# Designing a minibinder for a DUF309 domain-containing protein

The target is a DUF309 domain-containing protein: MTMELDWSCGELAEGLRCYCAEEFFLAHEHWELVWLRLPEPEKTFLQALIQVAAAFHHLQRGNRQGAESLLRHAQRRMEPLPDVFGGIAVEPLRRQIEERLSALEARDMPLLRLASPQIQPARTRSSDVGVPAKRGFPSGMTNKGSYT

The starting minibinder is: SRREKRRIRREILRVLRIVRRSLAGRENAEEGLDYLFRIHILYSFFNGDDNEVLEEIARAKREAAEAGADEEALRALEELEEELRRAAREAMRQ

Predicted starting complex, target first:
């Protein structure tokens, strides 16, 4: 019954690799094979990542307004997620999305200079399964009630 | 590539017909919203002006309204149509 996002293999890994290489169309194609079958909230999180990839595809083609729209939707989808989710550090991802939206709204930056948000693994990623966290594992997952 | 664009366009039209049945028949509104998300993403990557796609989304919106689809579905269709028309205008300027 446990449905974990495994970024080390399969279509999730291939999509992430493509995203990091700025191959946003390909990243979307890999993730598209997965997201519909995921349970919530994993489905919403992957949808948000797909929207970020699509936004930066638009920026590569000079479409500011399309990118802005997609990033706002991605931001909304990530808002209720905890600071660490699915093995990913979500808080820095949300912060980077906000920064990109602010830059786009200001209209004083060249679109080609906006880097895609970095998707970073959570700090202590070596093993989260079956062993109590002894390395100060994210208290952020337990405060504020952001589990949903 | 032209082959990829034709495939994406074909998939958009296929999914739009499913959405029309789902929302107009008022069956499984949640699934209909999932398919609208997919259409929006596919159209983002299609990046073209296509009258048939625009006509199909307009038809889906009209049919959903006539069938009494809920407000969330109608708003999603309206937002999608607006986005697609805006993208079409941008494509014509290039």
């Amino acid at each position: 019954m446990t449905m974990e996002l495994d970024w080390s293999c399969g279509e999730l890994a291939e999509g992430l690799r493509c995203y990091c290489a700025e191959e946003f169309f390909l990243a979307h194609e890999h993730w598209e094979l997965v997201w519909l079958r995921l349970p919530e909230p994993e489905k919403t999180f992957l949808q948000a990542l797909i929207q970020v990839a699509a936004a930066f595809h638009h920026l590569q083609r000079g479409n500011r307004q399309g990118a802005e729209s997609l990033l706002r939707h991605a931001q909304r989808r990530m808002e209720p997620l905890p600071d660490v989710f699915g093995g990913i550090a979500v808080e820095p991802l949300r912060r980077q999305i906000e920064e990109r939206l602010s830059a786009l709204e200001a209209r004083d930056m060249p679109l080609l200079r906006l880097a895609s948000p970095q998707i970073q693994p959570a700090r202590t990623r070596s093993s989260d399964v079956g062993v109590p966290a002894k390395r100060g594992f994210p208290s952020g997952m337990t405060n504020k009630g952001s589990y949903t | 590539s032209r082959r990829e664009k034709r495939r994406i366009r074909r998939e958009i039209l296929r999914v739009l017909r499913i959405v029309r049945r789902s929302l107009a028949g008022r069956e499984n509104a949640e699934e209909g919203l999932d398919y609208l998300f997919r259409i929006h993403i596919l159209y983002s990557f299609f990046n073209g002006d296509d009258n048939e796609v625009l006509e199909e989304i307009a038809r889906a919106k009209r049919e959903a309204a006539e069938a009494g689809a809920d407000e969330e579905a109608l708003r999603a269709l309206e937002e999608l149509e607006e986005e697609l028309r805006r993208a079409a205008r941008e494509a014509m300027r290039q």

Every structure here, and every gain, loss or tie in binding, is computed rather than measured.

## Helix 2 and its surroundings

Problem 1. What does D34K+S44N+F45I do to the starting binder?

Solution. Predicted binding is greatly reduced. All three swaps lie in binder helix 2. Originally, Asp34 forms a salt bridge with target Lys43, Ser44 rests against target His58, and Phe45 fills a pocket of target Phe24, Phe25, His28, Ala54 and His57. The variant has no reliable pose. Charge reversal and a lost ring are both plausible causes, and the starting binder remains the working design.

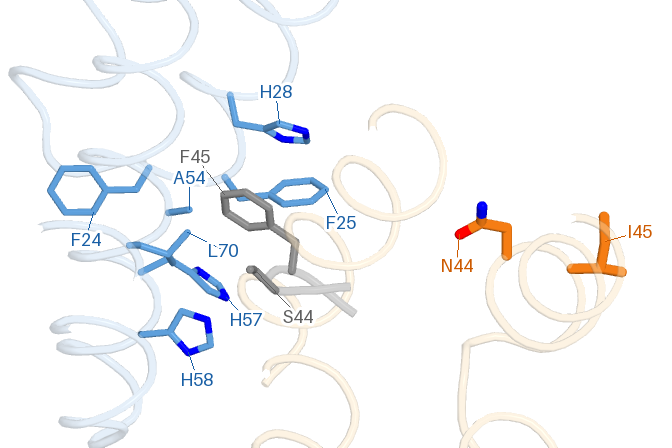
F45I and S44N overlaid on the earlier pose near target Phe24, Phe25, His57 and His58, with old side chains gray, new ones orange and target residues blue. These views use one predicted model apiece and draw its polar contacts as dashes; the discussion ignores those that don't recur across predictions.

Problem 2. How does F37H fare alone?

Solution. It sharply reduces predicted binding. Binder Phe37, in helix 2, nestles among target Trp35, Gln47, Ile50, Gln51 and Arg77. With histidine, the binder cannot be placed with confidence, suggesting that a smaller, more polar ring covers this partly hydrophobic surface poorly.

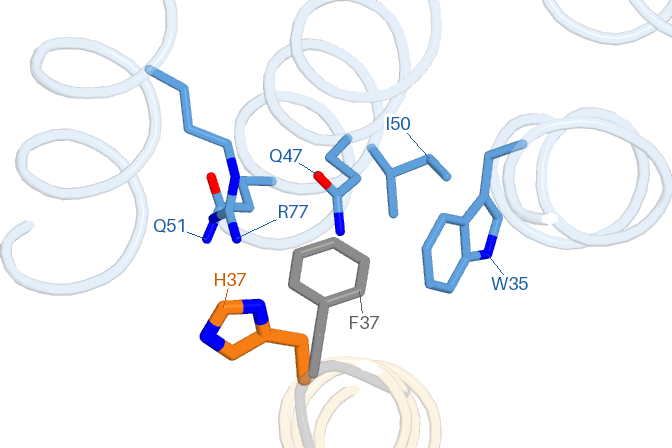
F37H overlaid on the earlier pose beside target Trp35, Gln47, Ile50, Gln51 and Arg77.

Problem 3. What follows from Y35H+M92Q?

Solution. Predicted binding is improved, and this becomes the working design. Neither position, in helices 2 and 4 respectively, touches the target steadily before or after. Binder Arg38 does gain packing against target Trp35, so the benefit may be indirect.

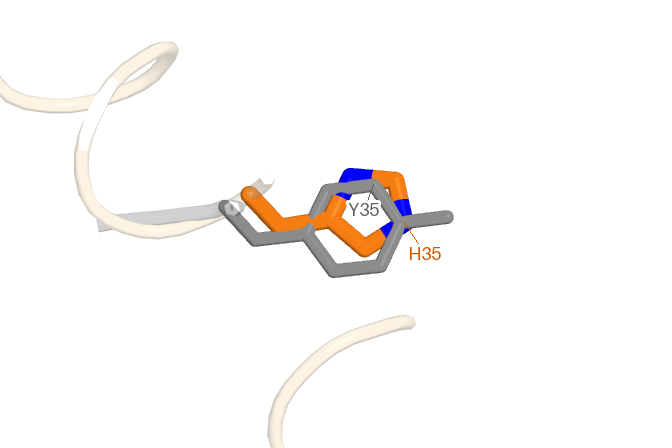
Y35H, with no target residue near enough to show.

Problem 4. What is the effect of I8M+F45L+E83R+E90F?

Solution. Predicted binding is heavily reduced, and no dependable pose emerges. In the working design, Ile8 of helix 1 joins Phe45 against target Phe25. On helix 4, Glu83 hydrogen-bonds to target Ser69 and His73, while Glu90 lies against target Gln65. With hydrophobic and polar contacts altered together, no single swap can be blamed.

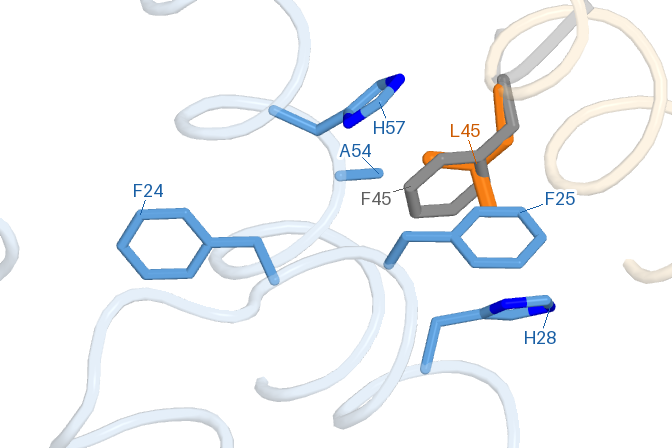
F45L beside target Phe24, Phe25, His28, Ala54 and His57.

Problem 5. How does D34E+H35Y+R59D+A60V compare?

Solution. This round reduces predicted binding by a wide margin. Binder Glu34 keeps aspartate's salt bridge to target Lys43 and its packing on target Trp35 and Leu36, but the longer acid approaches target Glu40, which may repel it. The restored binder Tyr35 touches target Leu36, while binder Arg38 loses target Trp35. The two helix 3 swaps make no steady contact.

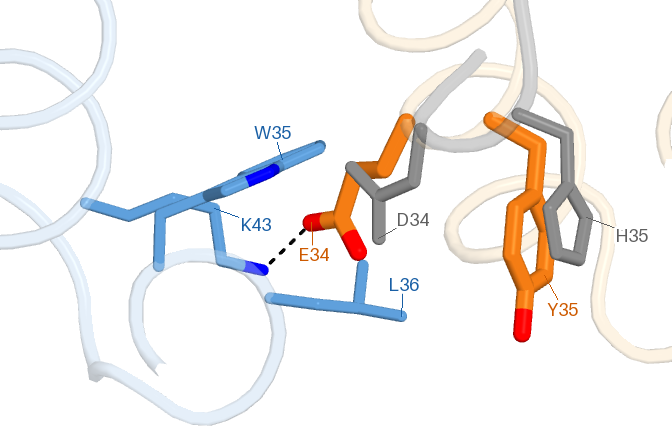
D34E and H35Y near target Trp35, Leu36 and Lys43.

Problem 6. What happens with F37Y+F45L+N47Q?

Solution. Predicted binding is much reduced, leaving the pose uncertain. Both interface phenylalanines change, as does the binder's loop residue Asn47, which was hydrogen-bonded to target Asn63. These conservative swaps add a hydroxyl, remove a ring and lengthen an amide, and any of them could spoil a close fit.

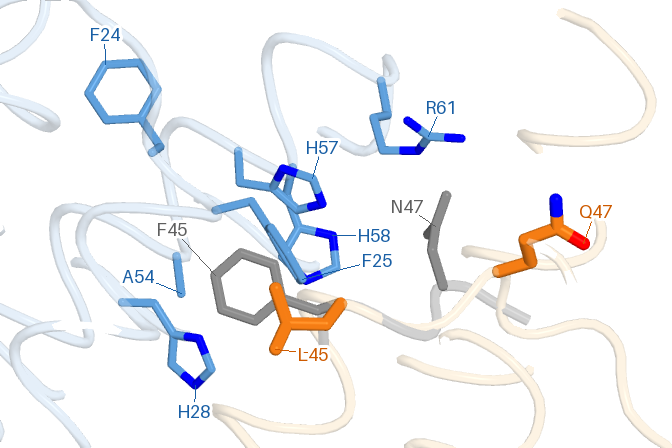
F45L and N47Q near target Phe24, Phe25, His57, His58 and Arg61.

Problem 7. What does F45S+E90H do?

Solution. The pair greatly reduces predicted binding, and the model finds no convincing placement. Serine is probably too small and polar for the pocket that binder Phe45 fills, although replacing binder Glu90 beside target Gln65 may also contribute.

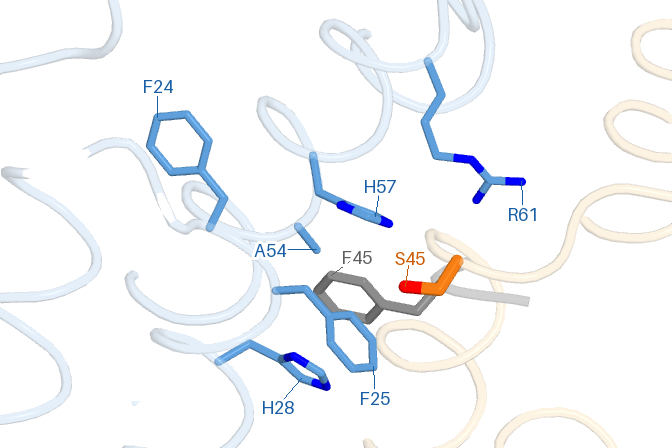
F45S beside target Phe24, Phe25, His28, His57 and Arg61.

## The rim and the supporting scaffold

Problem 8. What comes of G32A?

Solution. Predicted binding is improved, so Ala32 joins the working design. Neither residue at this helix 2 position makes steady target contact, though binder Arg86 now packs against target Gln65. Alanine favors a helix more than glycine does, so it may stabilize the helix bearing both interface phenylalanines.

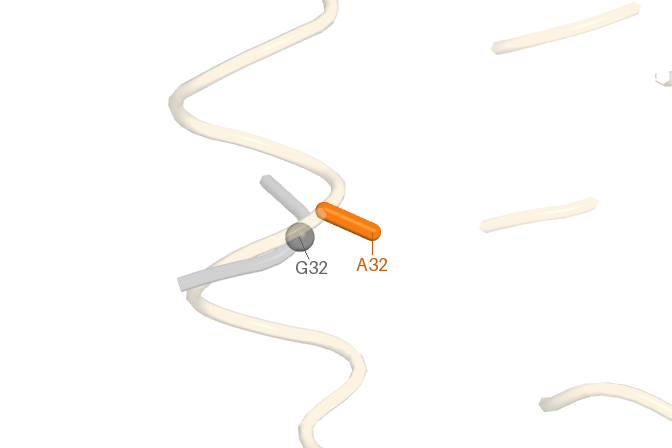
G32A, with no target residue within drawing range.

Problem 9. How does R7W+N47R perform?

Solution. Predicted binding is reduced. Binder Arg7, in helix 1, has a salt bridge to target Glu29, whereas tryptophan finds no lasting partner. Binder Asn47 packs against and hydrogen-bonds to target Arg61; arginine bonds to that residue's backbone but brings two positive charges together. Both swaps appear electrostatically unfavorable.

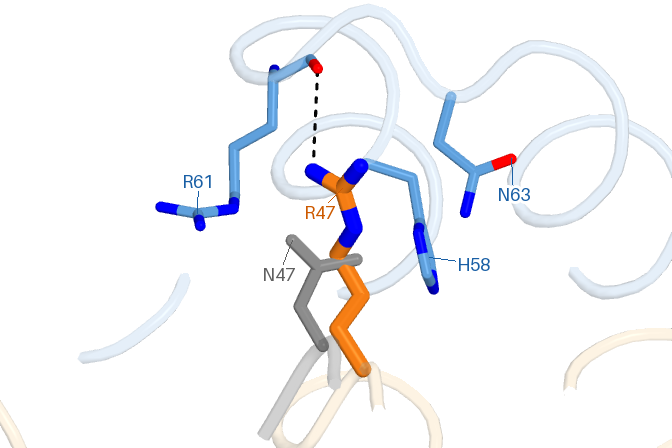
N47R near target His58, Arg61 and Asn63.

Problem 10. What is the outcome of R17E+R26G+F46A+A65E?

Solution. The set improves predicted binding, and all four swaps enter the working design. They lie in helix 1, the following loop, helix 2 and helix 3, none in steady contact before or after. The binder becomes more negative, which might suit the site's arginines, but the contacts offer no explanation.

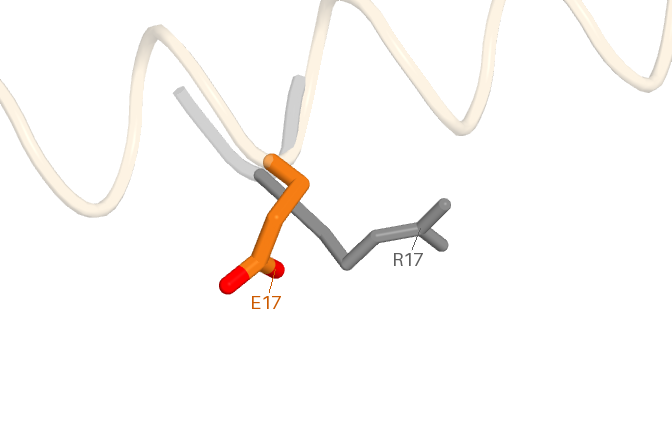
R17E, with no target residue close enough to appear.

Problem 11. What does H40S+Q94H change?

Solution. Predicted binding is strongly reduced. Binder His40, in helix 2, packs against target Leu70, and the terminal Gln94 hydrogen-bonds to the backbone of target Gly62. Neither replacement holds a contact. Hydrogen bonds from binder Ser44 to target His58 and binder Glu83 to target His73 also vanish, suggesting that this whole side loosens.

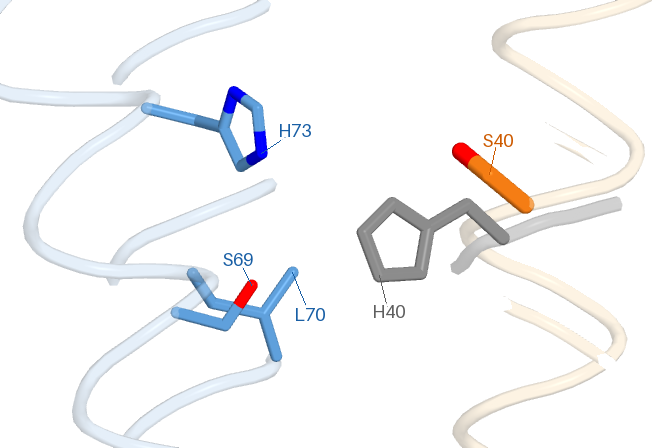
H40S beside target Ser69, Leu70 and His73.

## The hydrophobic patches and helix 4

Problem 12. How does F37Q+F45V+A87S+E90T fare?

Solution. Predicted binding is far reduced, with no trustworthy pose. Glutamine and valine replace the two binder rings with a polar chain and a small branched one, a likely cause. Helix 4 changes too, where Ala87 has a backbone hydrogen bond to target Gln65 and Glu90 packs against target Asn63 and Gln65.

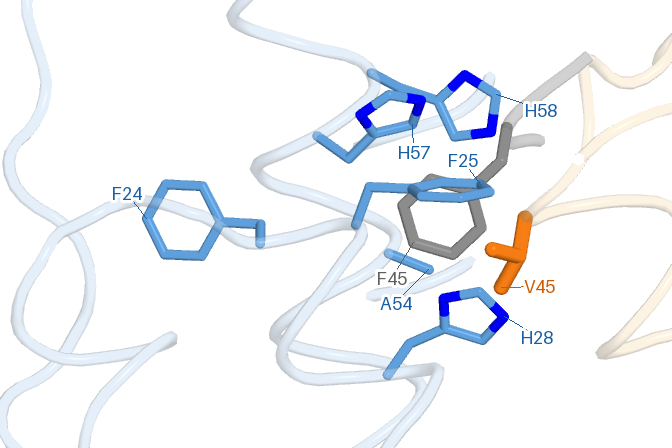
F45V beside target Phe24, Phe25, His28, His57 and His58.

Problem 13. What results from F37Y+N47D+R86E+E90D?

Solution. These swaps greatly reduce predicted binding, and the binder shifts. Its Tyr37 only grazes target Gln47 and Arg77, perhaps because the hydroxyl does not fit where phenylalanine sat. Binder Glu86 and Asp90 lose their predecessors' contacts around target Gln65. Elsewhere, binder Asp34 leaves target Trp35 and Leu36, and binder Glu83 loses its bond to target Ser69. A new salt bridge from binder Asp47 to target Arg61 does not compensate.

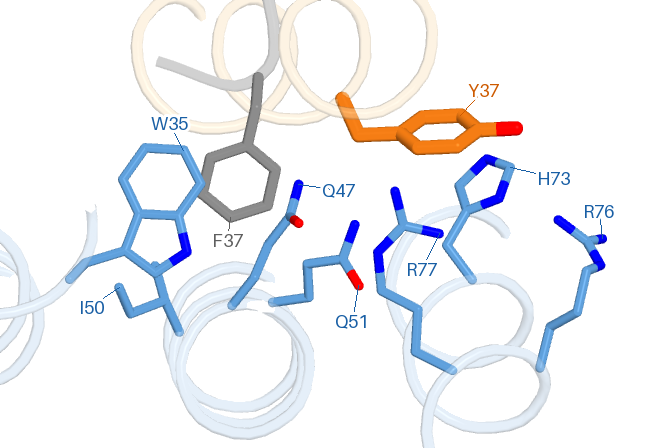
F37Y near target Trp35, Gln47, Ile50, Gln51 and Arg77.

Problem 14. What does I8A do by itself?

Solution. Predicted binding is sharply reduced. Alanine no longer reaches target Phe25 as binder Ile8 does, and binder Phe45 loses target Phe24, although binder Glu79 gains a salt bridge to target Arg76. Isoleucine's bulk seems both to cover the aromatic patch and to help seat Phe45.

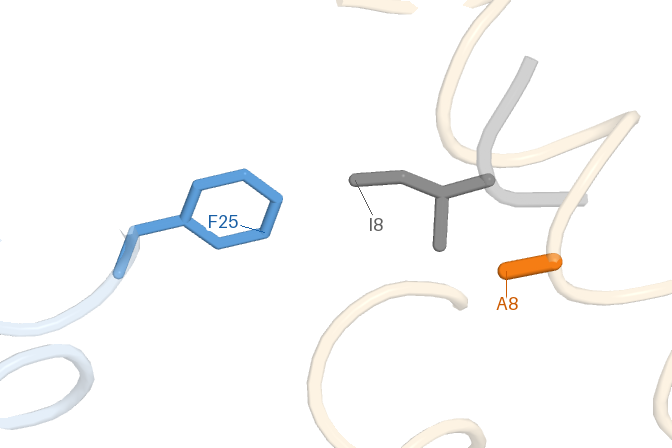
I8A beside target Phe25.

## Helix 3 and the helix 2 binding face

Problem 15. What is the effect of K61R?

Solution. Predicted binding is essentially unchanged, and the working design keeps lysine. The swap preserves a positive charge at a helix 3 position where neither side chain steadily meets the target.

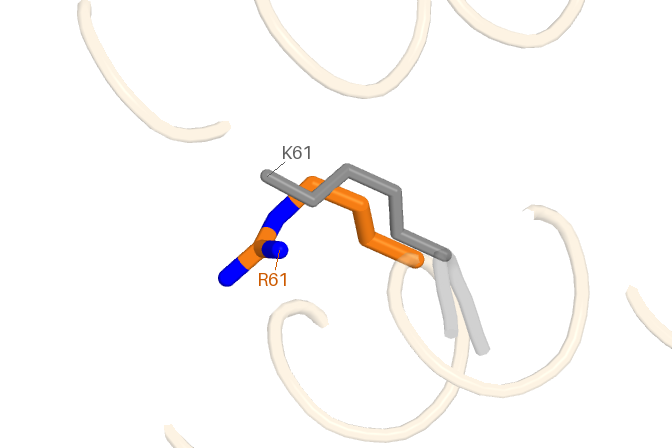
K61R, with no target residue near enough to draw.

Problem 16. How does A60V+K61E+E82R compare?

Solution. Predicted binding is improved, making this the working design. None of these positions in helices 3 and 4 contacts the target steadily. However, binder Glu79 gains a salt bridge to target Arg76 and binder Ala87 a backbone hydrogen bond to target Asn63, while binder Arg86 leaves target Gln65. Helix 4 may be settling differently. A60V also appears in round 5, where predicted binding falls, so its own effect is unknown.

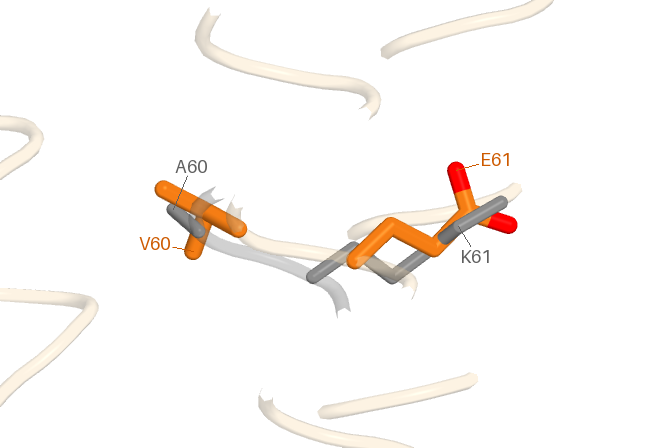
A60V and K61E, with no target residue in drawing range.

Problem 17. What does F45I do alone?

Solution. It reduces predicted binding substantially. Binder Ile45 still touches target Phe25, His28, Ala54 and His57, and adds a backbone hydrogen bond to His57, but it misses target Phe24. Hydrophobicity alone appears insufficient: the pocket seems to need the ring's reach and flat face, consistent with the leucine, valine and serine variants.

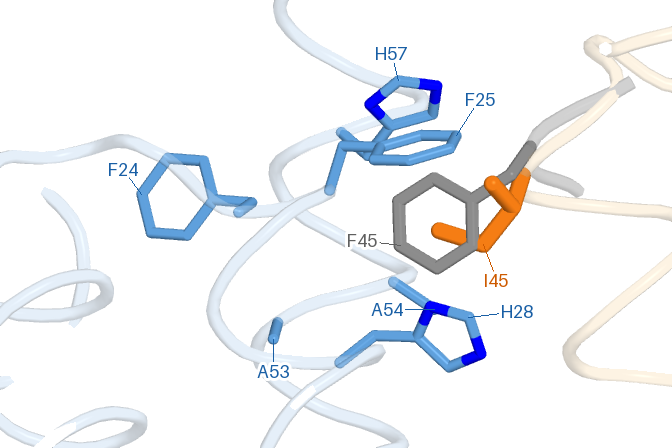
F45I beside target Phe24, Phe25, His28, Ala54 and His57.

Problem 18. What follows from L36Y?

Solution. Predicted binding is greatly reduced. Neither residue at this helix 2 position makes steady target contact. Yet the binder loses the Glu79 and Ala87 interactions gained in round 16, and its Ser44 trades a hydrogen bond to target His58 for one involving backbone. The larger ring may disturb the packing of the binder's own helices.

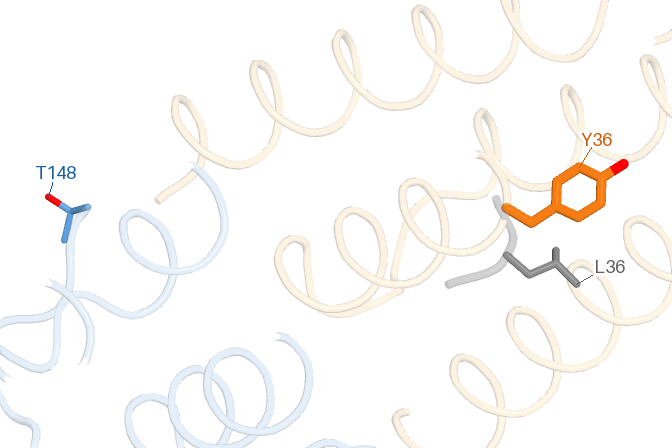
L36Y, with target Thr148 drawn nearby.

## What this target wants from a binder

The best design is the one from round 16: SRREKRRIRREILRVLEIVRRSLAGGENAEEALDHLFRIHILYSFANGDDNEVLEEIARVEREAEEAGADEEALRALEELERELRRAAREAQRQ

It carries Y35H+M92Q, G32A, R17E+R26G+F46A+A65E and A60V+K61E+E82R. Its modelled interface is confident, and predicted binding is greatly improved over the start, although no retained swap touches the target steadily.

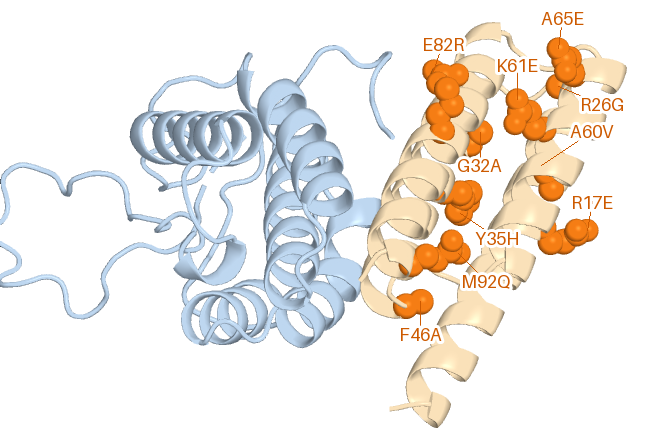
The final complex, with the target pale blue, the binder pale orange and side chains that differ from the start as orange spheres.

The predictions favor phenylalanine at binder position 37, against target Trp35, Gln47, Ile50 and Gln51, and at position 45, in the pocket around target Phe24 and Phe25. A bulky hydrophobic side chain at position 8 supports that pocket, and single swaps show that all three positions matter. Binder Ile41, never varied, packs between the rings against target His28, Ile50 and Gln51.

Around this core, the evidence is less direct. The favored binder offers a short acid at 34 for target Lys43, arginine at 38 for target Glu32, histidine at 40 against target Leu70, serine at 44 for target His58 and asparagine at 47 for target Arg61. Its Glu79, Glu83, Glu90 and Gln94 provide polar partners for target Arg76, Ser69 and His73, Gln65, and Gly62, respectively.

The predictions argue against replacing either ring, shrinking Ile8 or putting tyrosine at binder position 36, and more tentatively against placing like charges beside target Glu40, Lys43 or Arg61. They favor preserving the contact residues and refining the scaffold behind them, as with alanine in place of glycine in helix 2.